Side-chain changes in a nanobody against a Phyllobacterium DUF995 protein

The site on this DUF995 domain-containing protein from Phyllobacterium posed a problem of mixed chemistry. Its strands displayed aromatic and aliphatic side chains, while the surrounding loops were rich in glutamate. A binder had to cover the nonpolar surface without stranding charged groups away from water or a partner.

Target sequence: MAQDASWPTVTEEDLRKAITGTTLTGEVKAEPPFNFSEFLASDGKSRGKMIECCKPEQVVTKGMSYAGEWTLEKDSLCLTYEGEEQKICWRLQVKGDRFRMVDHQFGRVGEGQIRPGNPDNL

Starting nanobody (VHH): QVQLQESGGGLVQPGGSLRLSCAASGSNVDVFRMGWYRQPPGKQREWVATISNSGSLYYADSVKGRFAISRDNAKNTVYLQMNDLKPEDTAVYYCNALRDMRESWGQGTQVTVSS

Numbering ran sequentially along each chain, with no antibody scheme applied. All structures, and every gain, loss or neutral result, were computational estimates rather than measurements. Each mutant was made from the best design so far, called the reference, and compared with it. Changes always refer to the binder.

Introducing R102I into CDR3 lowered the predicted affinity. The arginine had formed a salt bridge with target E84 and a hydrogen bond to target Q86. Isoleucine could offer neither, but the mutant had no reliable pose from which to read a cause. The starting design remained the reference.

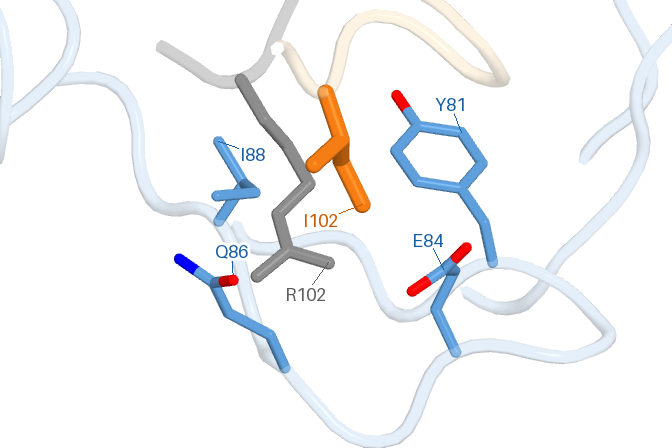
R102I near target Y81, E84, Q86 and I88, with the old side chain in gray, the new one in orange and target residues in blue. Here and below, any dashes link polar atoms that lie close in one sampled model; the text follows the consensus of the predictions, so the two can differ.

With R102Y, predicted binding went up. Tyrosine gave up the salt bridge but hydrogen-bonded to target E84 and lay against target Y81 and I88. Binder V31 also picked up a contact with target M64. A positive charge was apparently unnecessary at this position, and the mutant became the reference.

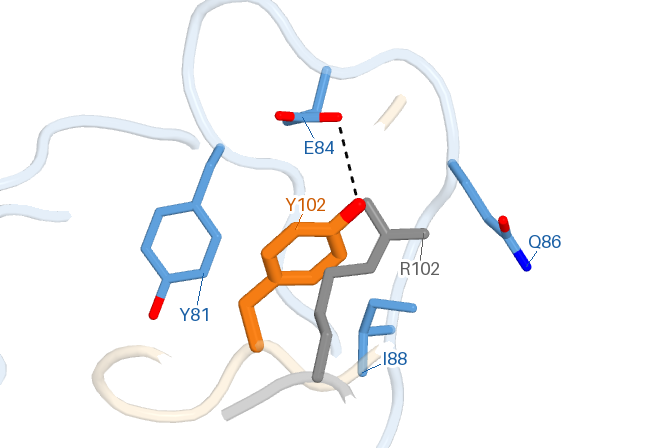
R102Y beside target Y81, E84, Q86 and I88.

Modelled binding with R33Y, in CDR1, held about level. The arginine had hydrogen-bonded to the backbone of target E31 and P32 and paired with target E52. Tyrosine lost those bonds but kept the packing against target P32 and F34 and extended it to M50. Meanwhile binder S52, S54 and Y58 hydrogen-bonded to target E52, perhaps making up for the salt bridge. The change was not kept.

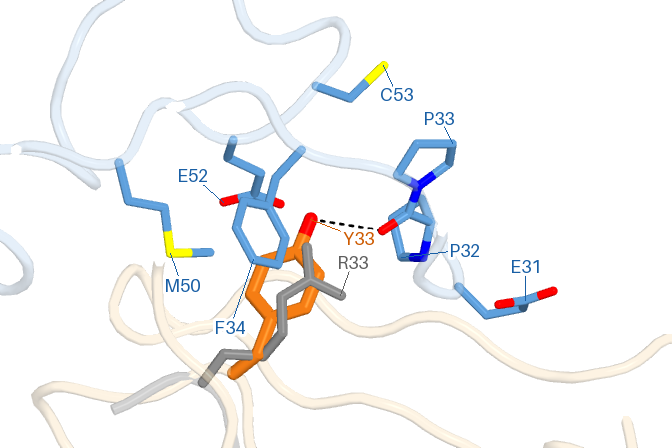
R33Y among target E31, P32, F34, M50 and E52.

Y102G seemed to help binding in the prediction. The ring's contacts with target Y81, E84 and I88 disappeared, and the glycine backbone hydrogen-bonded to target Y81 instead. Binder S52 also gained a hydrogen bond to target E52. Since removing the side chain helped, the fit of the loop's backbone may have mattered more than packing here. That could also explain the result with isoleucine, whose branch next to the backbone restricts its shape. Glycine was carried forward.

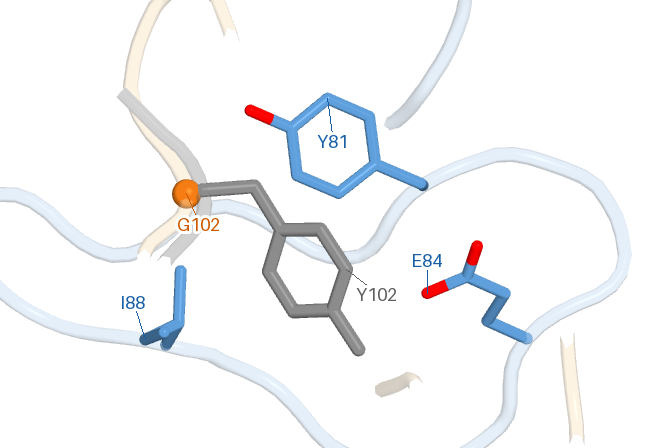
Y102G next to target Y81, E84 and I88.

Against the reference, E103V in CDR3 was predicted to give a much poorer binder. The glutamate had formed a salt bridge with target R108, despite lying near the like charge of target D103. Valine only grazed target I88 and D103, and the contact between binder L98 and target R108 also went. The ion pair appeared to be worth more than the repulsion cost, and E103 stayed.

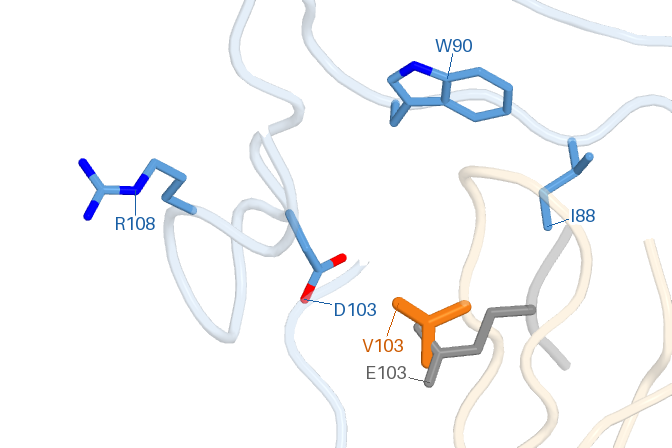
E103V with target I88, W90, D103 and R108.

R33Y was evaluated again, now with G102 in place, and the computed verdict was neutral. In this model the arginine had hydrogen-bonded to the backbone of target P32 and rested on P32, F34 and M50. Tyrosine lost the hydrogen bond and added contacts with target A30 and E52. The exchange looked roughly even, and the reference was unchanged.

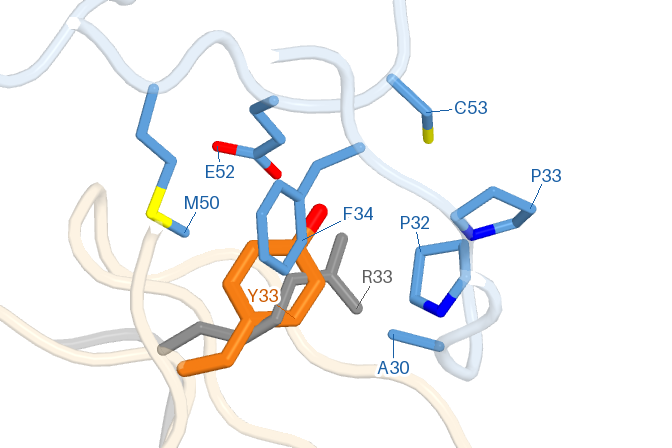
R33Y against target A30, P32, F34, M50 and E52.

Introducing R99L into CDR3 sharply lowered the predicted affinity. The arginine had lain along target M50, Y66 and Y81 and formed a salt bridge with target E84. Leucine still touched M50 and Y66 but lost the other two, and the backbone hydrogen bond from binder V31 to target Y66 disappeared. Nonpolar bulk seemed a poor substitute for a long side chain ending in a positive charge. The mutant was dropped.

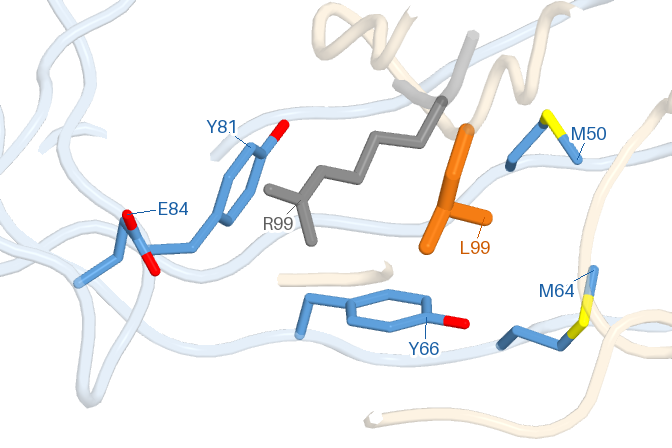
R99L near target M50, Y66, Y81 and E84.

When G26Y+R99G was made, predicted binding fell steeply. In CDR1, G26 had only brushed target E84, and the tyrosine found no lasting contact. Glycine at 99 lost the arginine's packing and salt bridge, retaining just a faint touch on target M64 and Y66, and the pose shifted. Losing the arginine was a plausible cause, although the two changes were not separated. Neither was kept.

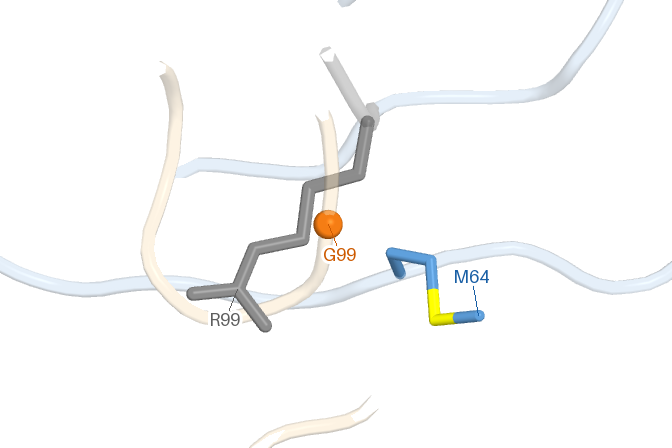
R99G near target M64, with the old binder laid onto the new pose.

Modelled binding with T50D+S52P, both in CDR2, worsened greatly. T50 had hydrogen-bonded to the backbone of target E31, and S52 to target E52. The aspartate hardly reached the target and the proline made no consistent contact, while binder Y37 lost its hydrogen bond to target E31. The pair removed two hydroxyls and put a negative charge near an acidic loop, any of which could have contributed. It was set aside.

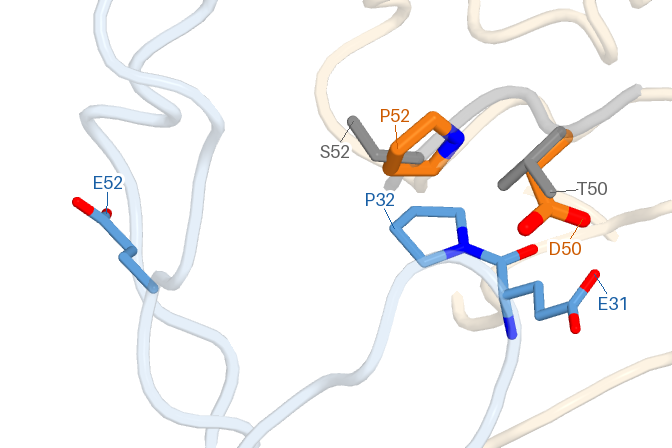
T50D+S52P facing target E31, P32 and E52.

R99T seemed to hurt predicted binding badly. Threonine was uncharged and much shorter than the arginine that had stretched past target Y66 and Y81 to E84. With no dependable pose for the mutant, loss of those contacts remained an inference. The reference stood.

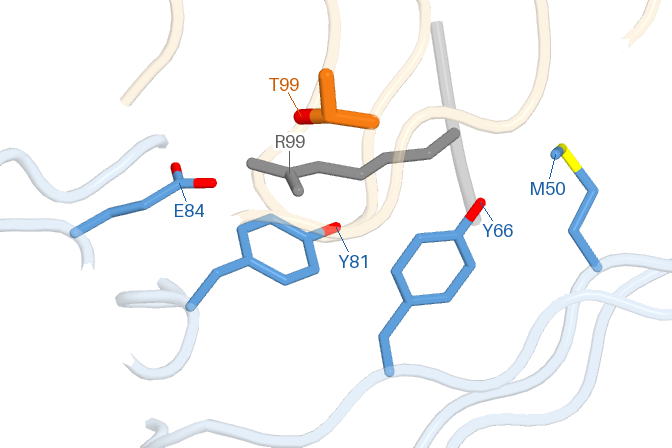
R99T near target M50, Y66, Y81 and E84, with the mutant laid onto the earlier design's pose.

Compared with the reference, S52R+R99Y was predicted to leave a far poorer binder. The nanobody adopted a different pose. R52 paired with target E31 and bonded to the backbone of target F106 and G107, abandoning the serine's partner, target E52. Y99 replaced the arginine's contacts with a single backbone hydrogen bond to target R100. These new bonds belonged to another arrangement and said little about either change alone. Both were discarded.

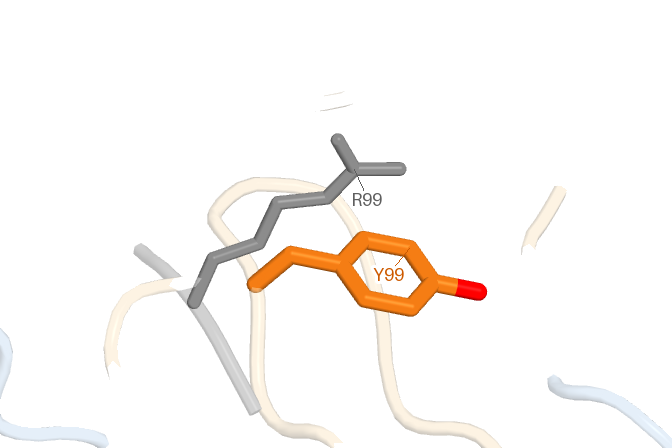
R99Y with the old binder laid onto the new pose, where no target residue was close enough to draw.

Y58F was evaluated in CDR2, and the computed verdict was a gain. Both rings rested on target P32, so the hydroxyl appeared dispensable for this aromatic-on-proline contact. Framework W47 of the binder gained a hydrogen bond to the backbone of target E31, while binder S52 lost its bond to target E52. These contacts did not clearly explain the gain. The mutant became the reference.

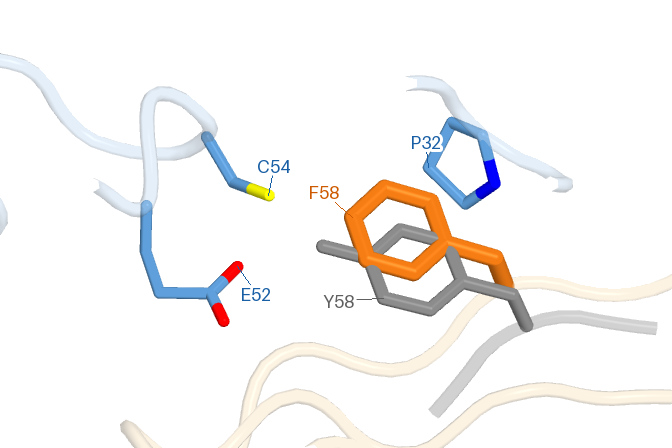
Y58F beside target P32 and E52.

Introducing D100N into CDR3 lowered the predicted affinity. The aspartate had touched target Y66 and Y81 and hydrogen-bonded to Y81, though it sat near the like charge of target E38. Asparagine bonded to target E38 and the backbone of M50 but left Y81. The bond from binder G102 to target Y81 was lost too, as was the salt bridge between binder R33 and target E52. Relieving the repulsion apparently did not repay those losses, so D100 stayed.

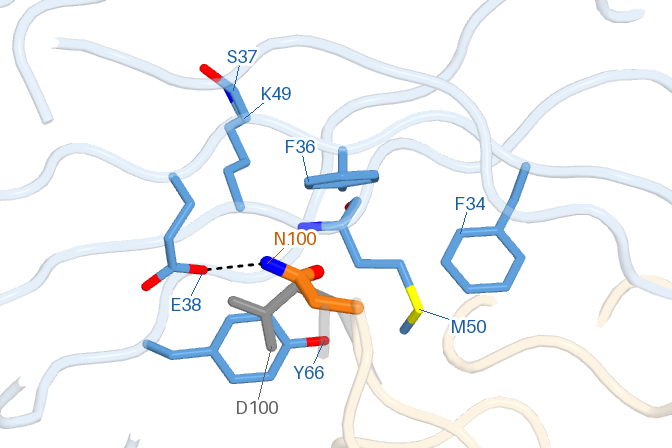
D100N among target F36, E38, M50 and Y66.

With R99V, predicted binding went far down. Valine could not reproduce the arginine's salt bridge with target E84 and was probably too short for its packing along target Y66 and Y81. No trustworthy pose emerged to confirm this, but the result agreed with the other replacements at 99. The arginine was retained.

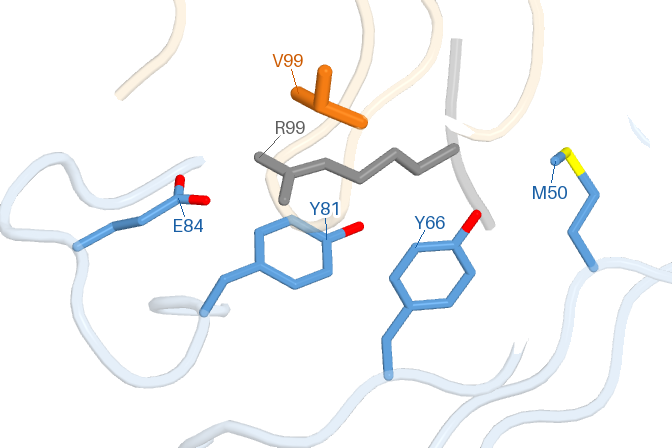
R99V near target M50, Y66, Y81 and E84, with the mutant laid onto the earlier design's pose.

Modelled binding with D100N+G102I worsened markedly. N100 still lay against target Y66 and Y81, and I102 added packing on target Y81, E84 and I88, but the hydrogen bonds from both positions to Y81 were gone. The drop exceeded that for D100N alone, suggesting that isoleucine at 102 added a cost despite its extra contacts. The pair was not kept.

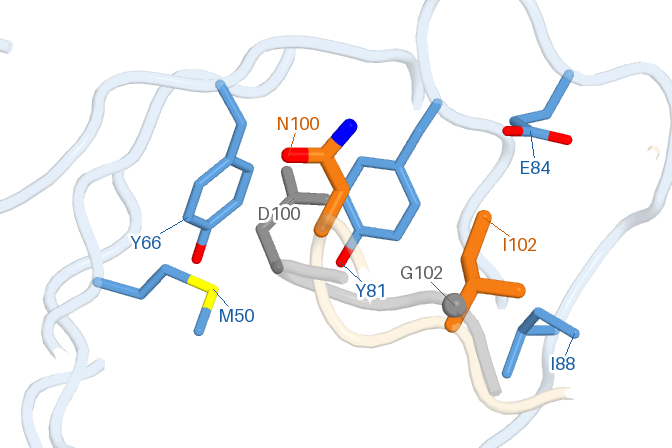
D100N+G102I with target Y66, Y81, E84 and I88, the old binder laid onto the new pose.

E103V, repeated with F58 in place, seemed to hurt predicted binding severely. The glutamate's salt bridge with target R108 and its contact with target F106 gave way to glancing contacts with target I88 and W90. Binder Y37 again lost its hydrogen bond to target E31. This supported the value of the ion pair, and the reference stood.

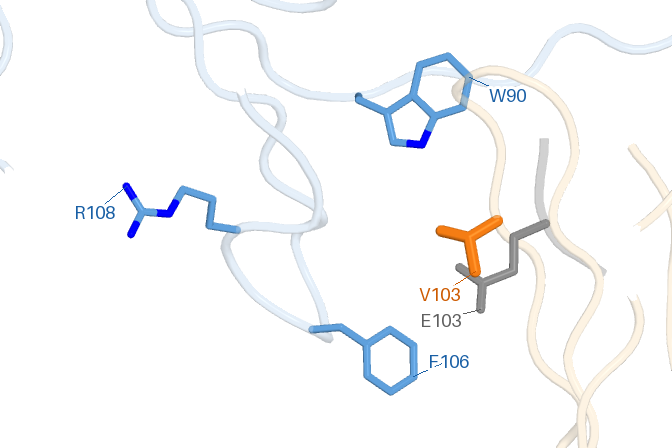
E103V near target W90, F106 and R108.

Against the reference, R33Y+M34V in CDR1 was predicted to give a better binder. Y33 gave up the arginine's salt bridge with target E52 and its contact with M50, but stayed against target P32 and F34 and hydrogen-bonded to the backbone of both P32 and P33. Neither residue at 34 made a persistent target contact, while binder F32 newly settled against target F34 and M50. Valine may have reshaped the loop from within. However, M34V was never tried alone, and R33Y had been neutral only on earlier references, so the credit belonged to the pair. Both were carried forward.

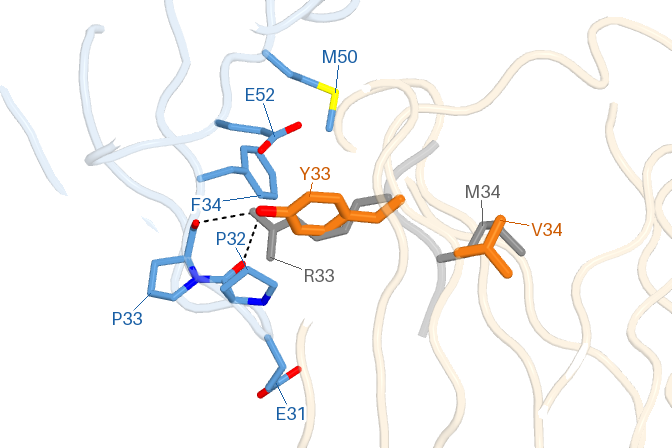
R33Y+M34V with target P32, P33, F34, M50 and E52.

That mutant was the best design overall. It differed from the start by R33Y+M34V+Y58F+R102G, was predicted to bind far better, and had a confidently modelled interface.

Final sequence: QVQLQESGGGLVQPGGSLRLSCAASGSNVDVFYVGWYRQPPGKQREWVATISNSGSLFYADSVKGRFAISRDNAKNTVYLQMNDLKPEDTAVYYCNALRDMGESWGQGTQVTVSS

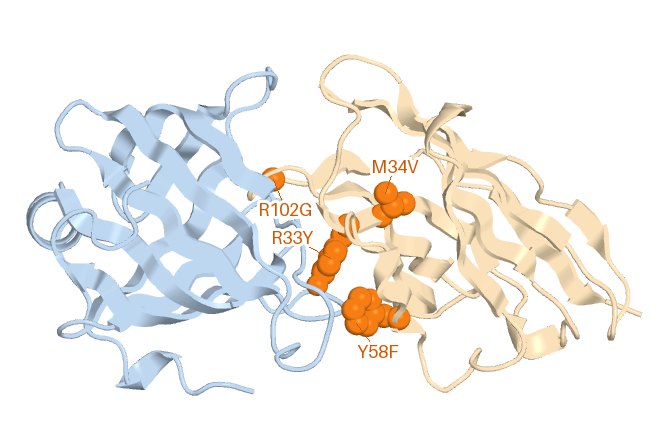
The whole final complex, with the target in pale blue, the binder in pale orange and the side chains that differ from the start as orange spheres.

The predictions favored a binder with a nonpolar center and two well-placed charges: arginine at 99 for target E84 and glutamate at 103 for target R108. Between them, binder M101 lay among target V28, F34, F36, Y66, Y81 and W90, although it was never varied. Aspartate was preferred to asparagine at 100 despite nearby acids. At 102, glycine did best, ahead of tyrosine and then arginine.

Outside CDR3, the models favored aromatic rings on the target's P32 and F34 patch, supplied by binder F58, F32 and Y33, the last in combination with V34. Hydroxyls at binder 37, 50, 52, 54 and 56 served target E31 and E52, though only 50 and 52 were changed, and never singly. The predictions argued against uncharged replacements at 99, valine at 103, isoleucine at 102, and the combinations that removed the CDR2 hydroxyls.